The target is a MazG nucleotide pyrophosphohydrolase domain-containing protein from Clostridiaceae.

Target sequence: MGIKDLVKDAHNNAKNHGFWEDWERIEQLENMAINISKDGEKQVKIDKCNAIATRLMLIVSEVSEALEGIRKDNIDNFKEELADIVIRVADLAGGLDINLEKQIKNKMDKNKYRPYKHGKTF

Starting nanobody, numbered sequentially along the chain: DVQLVESGGGLVQPGGSLRLSCAASGRTSSIYKMGWFRQAPGKEREFIGAINWNTGYTYYALSEKGRFTISRDNSKNTLYLQMNSLRPEDTAVYYCAAAVNILGTGRFYAYWGQGTLVTVSS

Modelled complex:
């Protein structure tokens, strides 16, 4: 499975299960923005920021569950939680129309020339 | 900056079809979403539909049901609006618009074309 397919599949699955209804409502208001007040435009931006922040915290939630898997010596659960982290990141990228594959490639190219340990102890 | 130029407007008989084009130039790699709007004489500008530029996912106004189709050709940086079964009430100036900021700094659709006139009459 390529990264573009992962992003598309993860986001379509989340959308089909109703996890993007808040975002869909916000986008409807944005598409009508030419007829909306400046206060309404400001509220749309706030609502978008909150929707993104919520999804970021759900990713953090999966990171915490992965940590608990290691702490409890449950390696199968740890492996599952790593997959959940990736799926949530892919879903978020799809919902925000981010070309995640391009972003990863660019970052990996930059990382080829980084200093040893980023100039840090770890 | 993004520059947008619409073309394809003109006179068409009721029941006819017309395809509008919108050529984008400039910083087109920053485009997040492109949309079609129209403004009939004496009326407010109204949303027709939009497309997420990277994923190709389309959105249509709730009032718009099946007569209009939005598509894009990323290799030509061109947005299309296929209009079928045209009616006299579709007479308007049609605009394309682009959004480059997912969070909507200022107006969400920051870049607009000059518009192309579509007249539907016997």
């Amino acid at each position: 499975m390529g990264i573009k397919d992962l992003v598309k599949d993860a986001h379509n699955n989340a959308k089909n299960h109703g996890f993007w209804e808040d975002w869909e409502r916000i986008e409807q208001l944005e598409n009508m923005a030419i007829n909306i007040s400046k206060d309404g435009e400001k509220q749309v931006k706030i609502d978008k920021c909150n929707a993104i922040a919520t999804r970021l915290m759900l990713i953090v939630s999966e990171v915490s569950e992965a940590l608990e898997g290691i702490r409890k010596d449950n390696i199968d659960n740890f492996k599952e939680e790593l997959a959940d982290i990736v799926i949530r990141v892919a879903d978020l990228a799809g919902g925000l129309d981010i070309n995640l594959e391009k972003q990863i490639k660019n970052k990996m190219d930059k990382n080829k020339y980084r200093p040893y340990k980023h100039g840090k102890t770890f | 900056d993004v520059q947008l130029v619409e073309s394809g407007g003109g006179l068409v008989q009721p029941g006819g079809s017309l395809r509008l084009s919108c050529a984008a130039s400039g910083r087109t790699s920053s485009i997040y979403k492109m949309g079609w709007f129209r403004q009939a004489p004496g009326k407010e500008r109204e949303f027709i539909g939009a497309i997420n530029w990277n994923t190709g996912y389309t959105y249509y106004a709730l009032s718009e049901k099946g007569r209009f189709t939005i598509s894009r050709d990323n290799s030509k940086n061109t947005l299309y609006l296929q209009m079928n079964s045209l009616r006299p009430e579709d007479t308007a100036v049609y605009y394309c618009a682009a959004a480059v900021n997912i969070l909507g700094t200022g107006r969400f659709y920051a870049y607009w074309g000059q518009g192309t006139l579509v007249t539907v009459s016997s």

Every structure and binding outcome here comes from computation, not from experiment.

Predicted binding of the nanobody to the target, given Y109→Q, drops sharply. Y109, in the binder's CDR3 loop, hydrogen-bonds to target N31. Glutamine can also form hydrogen bonds, but it is shorter and more flexible, so it may not reach the same partner. That is only an inference, because this variant cannot be placed reliably on the target. The starting design stays.

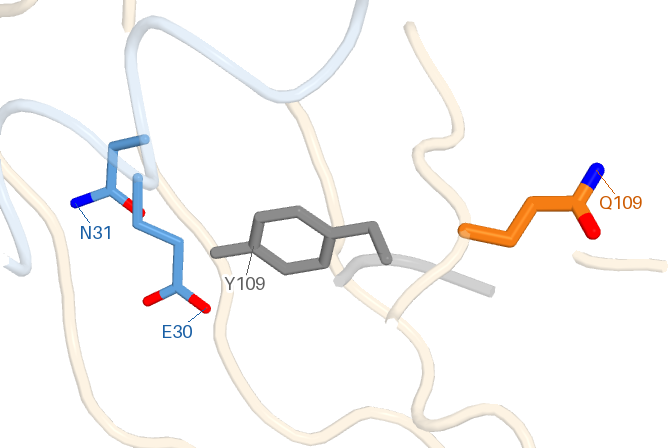
Y109→Q near target E30 and N31, with the old side chain in gray, the new one in orange and target residues in blue. Each close-up shows one of several predicted models, with close polar atoms joined by dashes; some don't hold up in repeat predictions, and the text doesn't count them.

The variant with N52→Y and N54→F is set against the starting design, and its predicted binding is superior. Both CDR2 asparagines contact only D97, in a target loop. Y52 still rests against D97 and adds a hydrogen bond to target E27. F54 keeps the backbone hydrogen bond to D97 and trades the side-chain one for packing across target K4, D97, I98 and N99. Binder Y59 also gains contacts with target E27 and N31. The rings probably cover surface that the small amides leave open, though neither substitution can be credited alone. Both are carried forward.

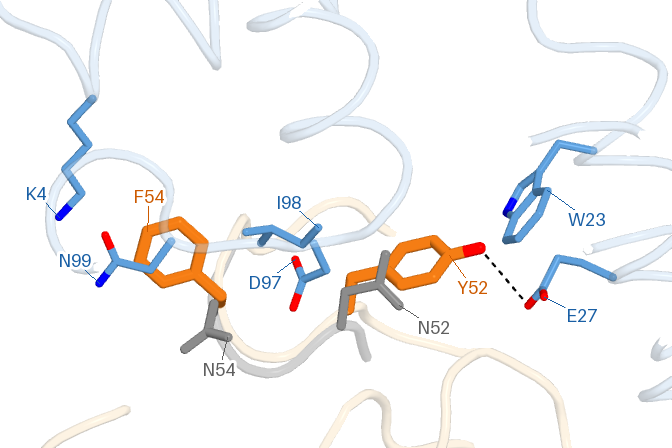
N52→Y and N54→F with target K4, W23, E27, D97, I98 and N99.

The way I see it, F108→R is a loss for predicted binding. In the best design so far, this CDR3 phenylalanine lies against target E30, I36, E41 and V44. Arginine forms a salt bridge with E30 but gives up the rest of that patch. An ion pair must pay for stripping water from its charges, and this one seems not to make up for the lost packing. F108 stays.

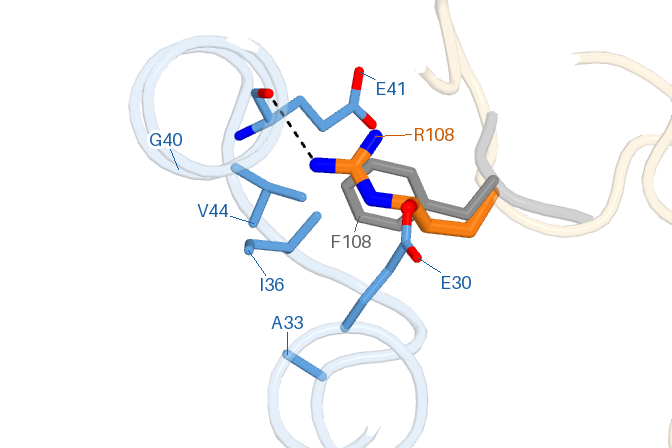
F108→R among target E30, I36, E41 and V44.

With I102→D, modelled binding drops. I102, in CDR3, nestles against target W23 and L96 while its backbone hydrogen-bonds to target K48. Aspartate holds no lasting contact, and neighbouring binder L103 loses touch with target C49. A short, charged side chain is probably a poor match for this greasy spot, and the substitution is set aside.

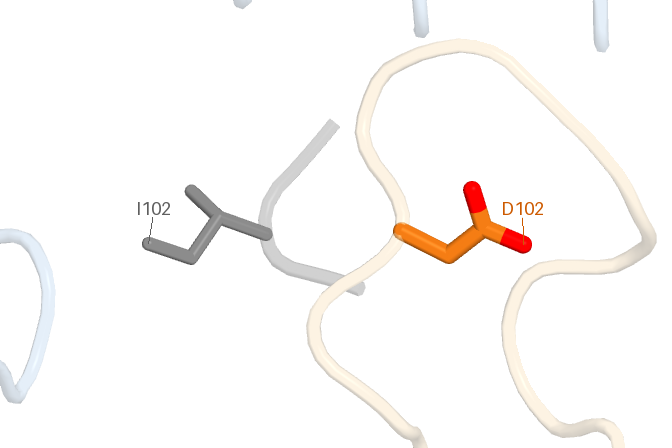
I102→D, with the old binder laid onto the new pose and no target residue near enough to draw.

Compared with the best design so far, the variant carrying F54→I and L103→P is predicted to bind far less well. Binder F54 covers target K4 and the loop from D97 to N99, while binder L103 leans on target K45 and C49. No trustworthy arrangement of the new complex emerges. Isoleucine lacks the broad face of a ring, and proline could distort CDR3, but their effects cannot be separated. Neither is kept.

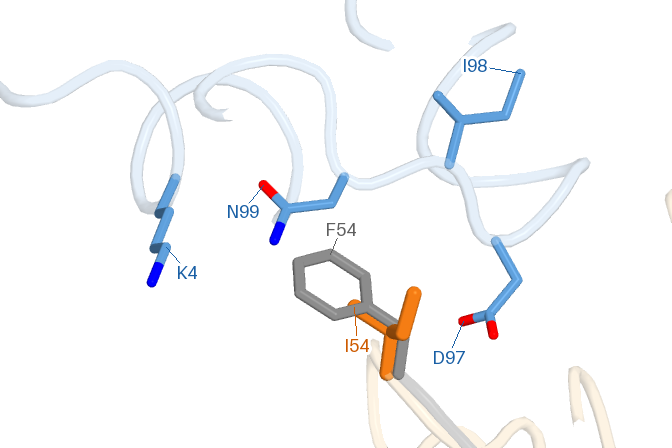
F54→I beside target K4, D97, I98 and N99.

I read T55→S as a gain for predicted binding. T55, in CDR2, hydrogen-bonds to target D97 through both backbone and side chain, and also presses against it. Serine preserves the hydrogen bonds without the packing, and binder Y59 stops packing against target N31. These contacts do not explain the gain, although removing threonine's methyl group might ease crowding. S55 is carried forward.

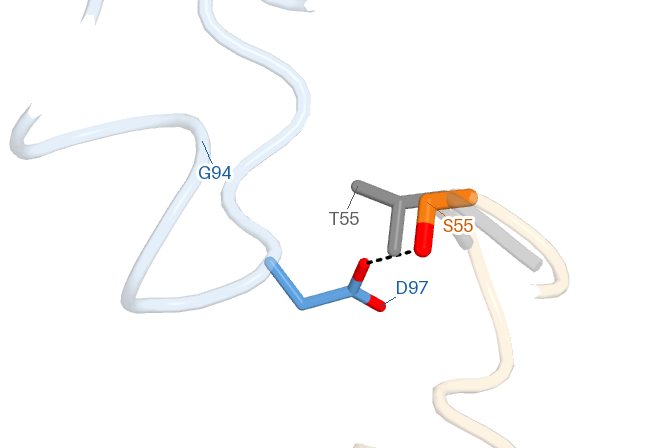
T55→S next to target G94 and D97.

Given G106→E, computed binding rises. The CDR3 glycine only grazes target E41, whereas glutamate lies along target K38 and forms a salt bridge with it. Elsewhere, binder Y32 settles onto target L96 and hydrogen-bonds to its backbone, and binder framework residue E44 meets target N35. Binder Y59 loses a hydrogen bond to target E27. Unlike F108→R, this substitution adds an ion pair without removing a well-packed side chain, which may be why it helps. E106 joins the best design so far.

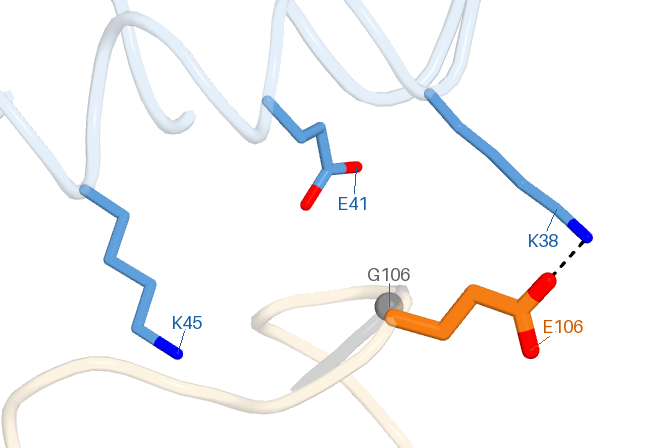
G106→E with target K38, E41 and K45.

The R107→K variant is set against the best design so far, and its predicted binding is about the same. R107, in CDR3, packs against target K38 and E41, forms a salt bridge with E41 and hydrogen-bonds to the backbone of target I36. Lysine retains only the packing against E41. Its positive charge may still suit that neighbourhood, and binder K33 no longer sits close to the like-charged target K48, which could offset the losses. With no clear gain, R107 stays.

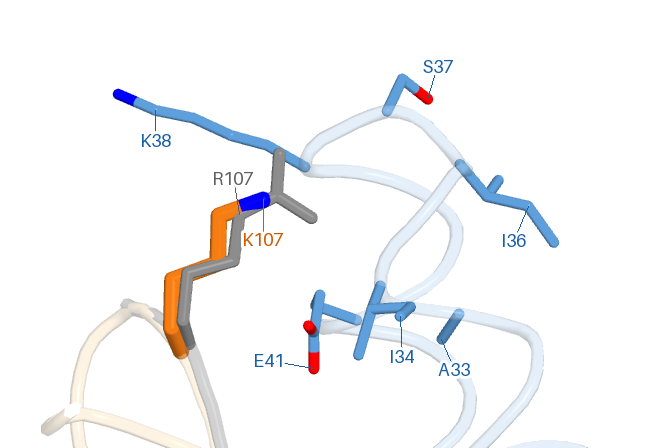
R107→K near target I36, S37, K38 and E41.

To my eye, Y32→I is a large loss for modelled binding. The CDR1 tyrosine rests on target L96 and hydrogen-bonds to its backbone, while isoleucine merely brushes target D97. Binder Y52, Y57 and I102 also lose their packing against target E27, K15 and L96, respectively. The spread of these changes suggests that Y32 helps seat the other loops, and it is retained.

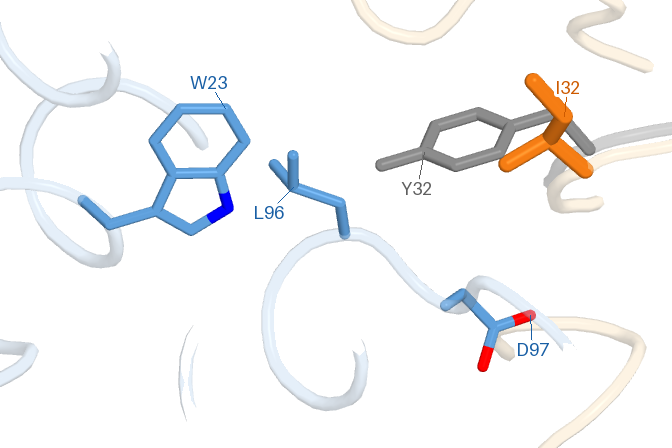
Y32→I beside target W23, L96 and D97.

Expected binding, given F108→H, drops steeply. In the best design so far, F108 lies against target E30 and its backbone hydrogen-bonds to target E41. Histidine stays on E30 and hydrogen-bonds to it, but the link to E41 goes. Although binder T105 gains packing against target K45, binder Y32 leaves target L96 and binder K33 loses its salt bridge with target E30. The smaller, more polar ring appears to shift the wider fit, so it is not kept.

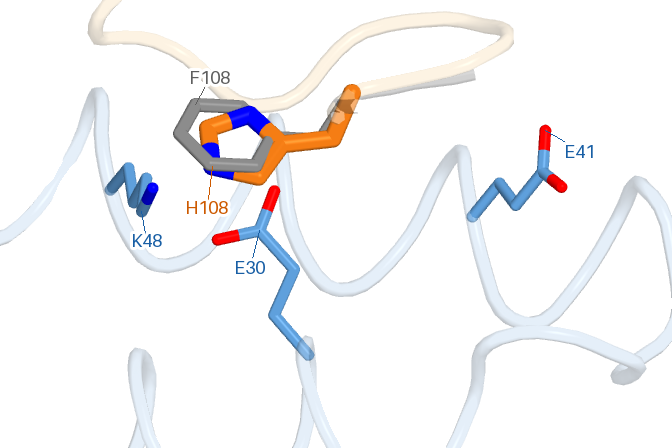
F108→H with target E30, E41 and K48.

Set beside the best design so far, the variant with R107→N and Y109→L is far inferior in predicted binding. N107 gives up arginine's hold on target I36, K38 and E41, keeping only a faint touch on E41. L109 skims target N31 and I34, with no hydroxyl to supply tyrosine's hydrogen bond to N31. Binder Y32 and E44 also part from target L96 and N35. This pair alone cannot show which substitution costs more, and both are discarded.

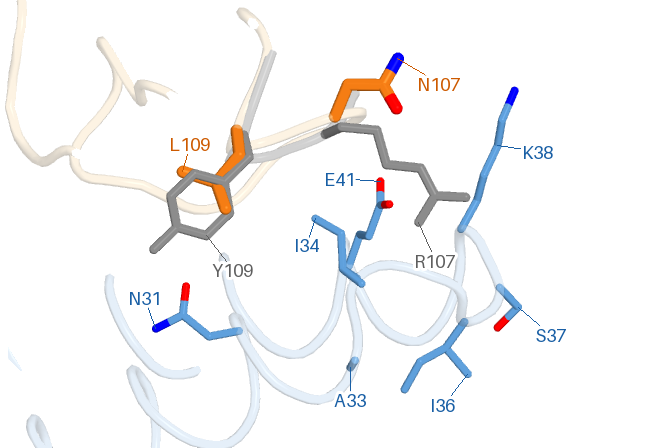
R107→N and Y109→L near target N31, I34, I36, K38 and E41.

Taken alone, R107→N is, as I see it, a loss for predicted binding. Asparagine again hardly reaches target E41, so the salt bridge disappears along with the contacts to target I36 and K38. Binder Y32 and R45 lose their hold on target L96 and their packing against target I34, respectively. Since lysine is tolerated, length and positive charge may matter more than arginine's exact bonds. The milder drop also suggests that Y109→L adds to the damage in the paired variant. R107 stays.

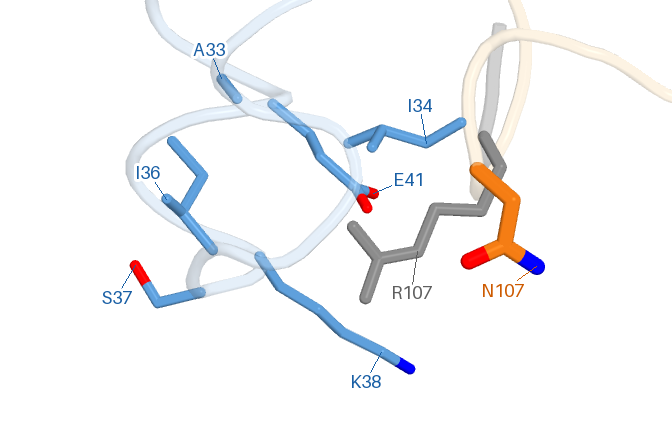
R107→N near target I36, S37, K38 and E41.

With I102→K, computed binding falls a long way. I102 now packs against target L96 and I98, with its backbone bonded to target K48. Lysine lies against target L96 and D97 and hydrogen-bonds to the L96 backbone, but loses I98 and K48. Among other shifts, binder Y32 swaps its contacts with L96 for a hydrogen bond to K48. Both charges fare worse than isoleucine, which points to a hydrophobic preference here. I102 is retained.

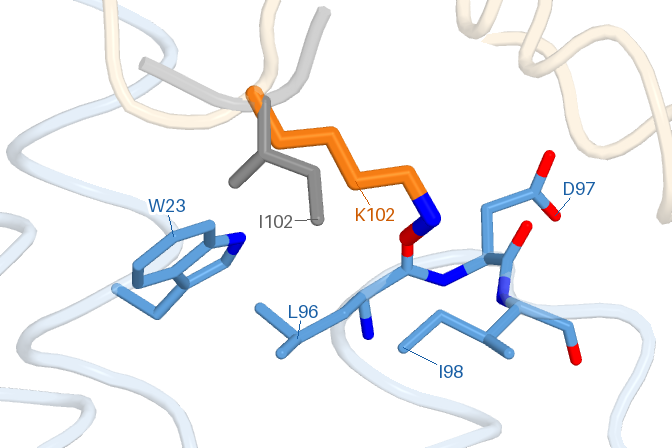
I102→K among target W23, L96, D97 and I98.

The variant combining Y32→S and L103→I is weighed against the best design so far, and its modelled binding is much weaker. Serine loses tyrosine's grip on target L96 and scarcely meets target D97. At binder position 103, leucine's packing against target K45, K48 and C49 gives way to isoleucine's against target I52. Binder R107 also loses its hydrogen bond to target I36. The Y32→I result makes the missing tyrosine a plausible cause, but the altered branching at 103 may contribute. Neither substitution is kept.

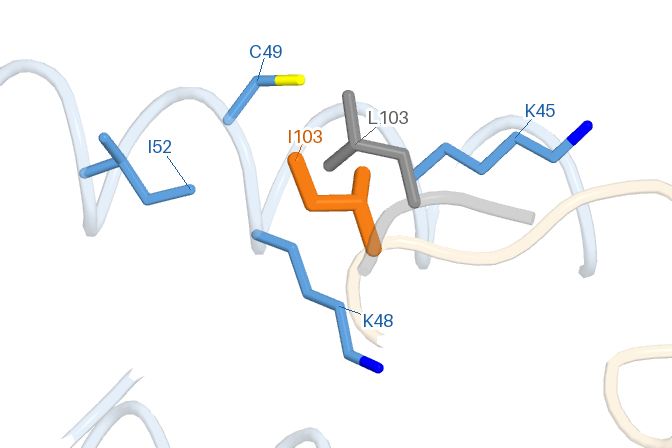
L103→I with target K45, K48, C49 and I52.

I count F108→R, now in a design containing S55 and E106, as a large loss for predicted binding. Arginine still lies against target E30, and this time hydrogen-bonds to the backbone of target E30, A33 and I34. However, the backbone bond to target E41 goes, and binder Y32 and E44 come away from target L96 and N35. In both settings, arginine's new polar contacts seem a poor exchange for the fit of phenylalanine, which stays.

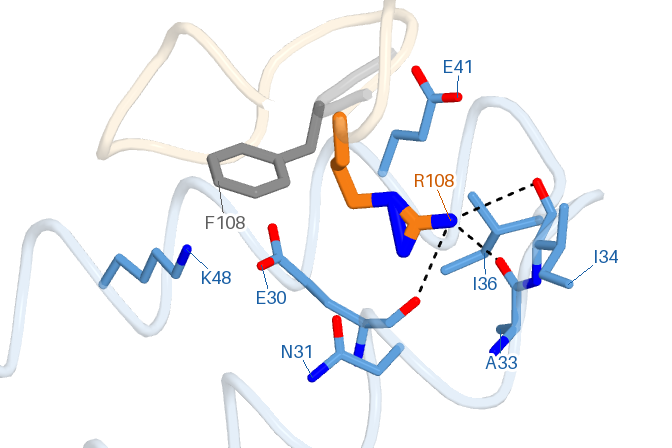
F108→R beside target E30, A33, I34 and E41.

Predicted binding, given F108→L, drops. Leucine preserves phenylalanine's packing against target E30 and its backbone bond to target E41, and adds packing against target E41, V44 and K45. The local contacts therefore do not explain the drop, but farther away binder Y32 releases target L96 and binder Y52 loses a hydrogen bond to target W23. Leucine costs less than histidine or arginine in this same design, suggesting that nonpolar character matters and that a phenyl ring supplies it best. F108 stays.

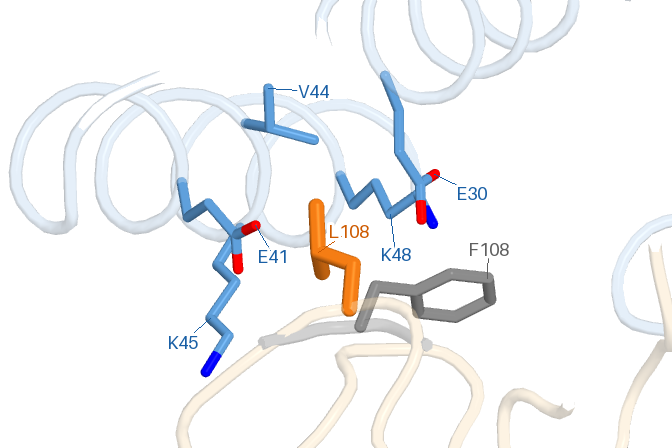
F108→L among target E30, E41, V44, K45 and K48.

The variant with Y57→F and Y109→F is set against the best design so far, and its computed binding is far inferior. Each substitution removes just a hydroxyl. In CDR2, Y57 rests on target K15, which F57 only grazes. F109 loses both the hydrogen bond and the close packing that Y109 has with target N31. Binder Y32 again leaves target L96, and binder Y52 loses its bond to target W23. The cost cannot be divided from this variant alone, and both tyrosines stay.

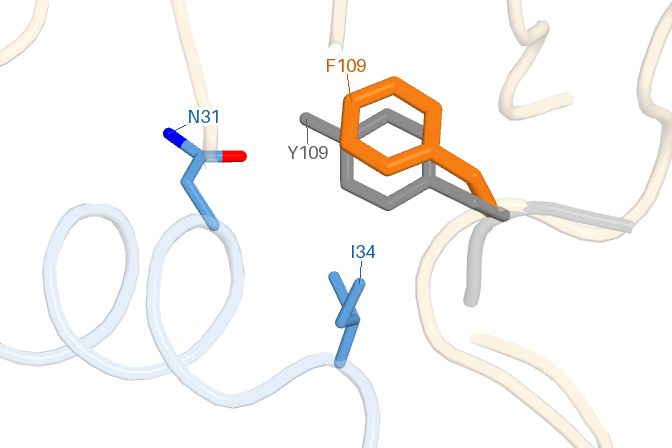
Y109→F near target N31 and I34.

The way I see it, Y109→F by itself is a large loss for predicted binding. The ring loses its hydrogen bond to target N31 and is left in marginal contact with it. Binder Y59 gains packing against N31, while binder Y32 and E44 lose target L96 and N35. This substitution could account for the previous result, leaving the effect of Y57→F unresolved. Together with the glutamine and leucine variants, it suggests that position 109 needs a hydroxyl held at the end of a rigid ring. Y109 is retained.

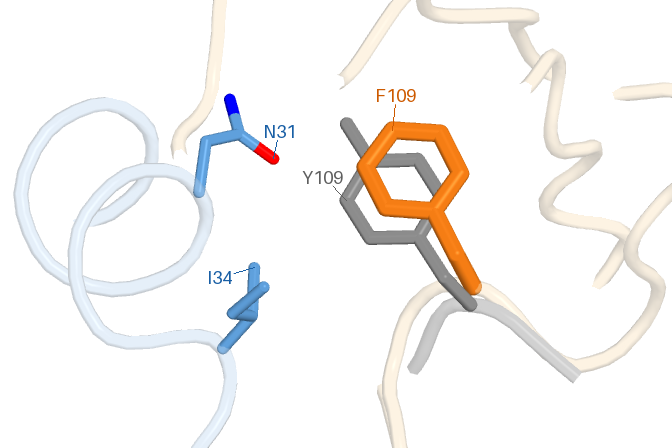
The single substitution Y109→F with target N31 and I34.

The best design overall carries N52→Y, N54→F, T55→S and G106→E. It is predicted to bind far better than the starting design, and its interface is modelled with confidence.

Final sequence: DVQLVESGGGLVQPGGSLRLSCAASGRTSSIYKMGWFRQAPGKEREFIGAIYWFSGYTYYALSEKGRFTISRDNSKNTLYLQMNSLRPEDTAVYYCAAAVNILGTERFYAYWGQGTLVTVSS

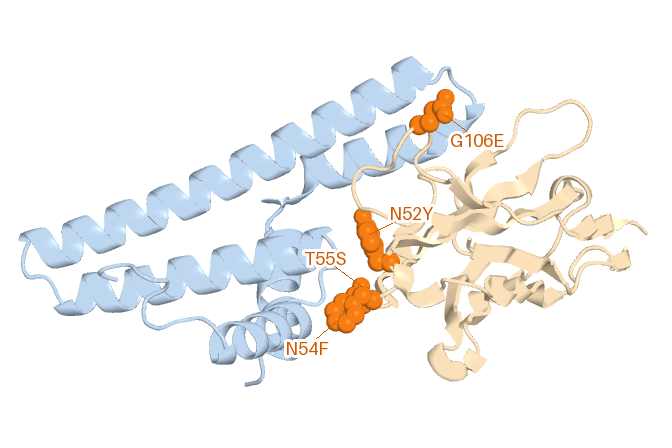
The whole final complex, with the target in pale blue, the binder in pale orange and side chains that differ from the start as orange spheres.

The predictions favor a binder that grips the target's L96 to N99 stretch with both packing and hydrogen bonds. In CDR2, that means aromatic residues at 52 and 54, supported as a pair, and serine at 55, with the backbone of binder residues 53 to 55 bonded to target D97. Tyrosine is favored at binder position 32, whose contact with target L96 vanishes in many of the weaker variants.

Along the target's helices, the predictions favor a CDR3 with hydrophobic I102 and F108, an acidic residue at 106 facing target K38, a long positive side chain at 107 near target E41, and tyrosine at 109 reaching target N31. Leucine is the safer choice at binder position 103, though it is never changed alone. Binder framework residues F37, R45 and W112 pack around target I34, but their importance is untested.

The changes to avoid, by these predictions, are a charge at binder position 102, a polar side chain at 108, a short neutral one at 107, and loss of the tyrosine at 32 or 109. New polar contacts appear most useful where they leave the existing packing intact.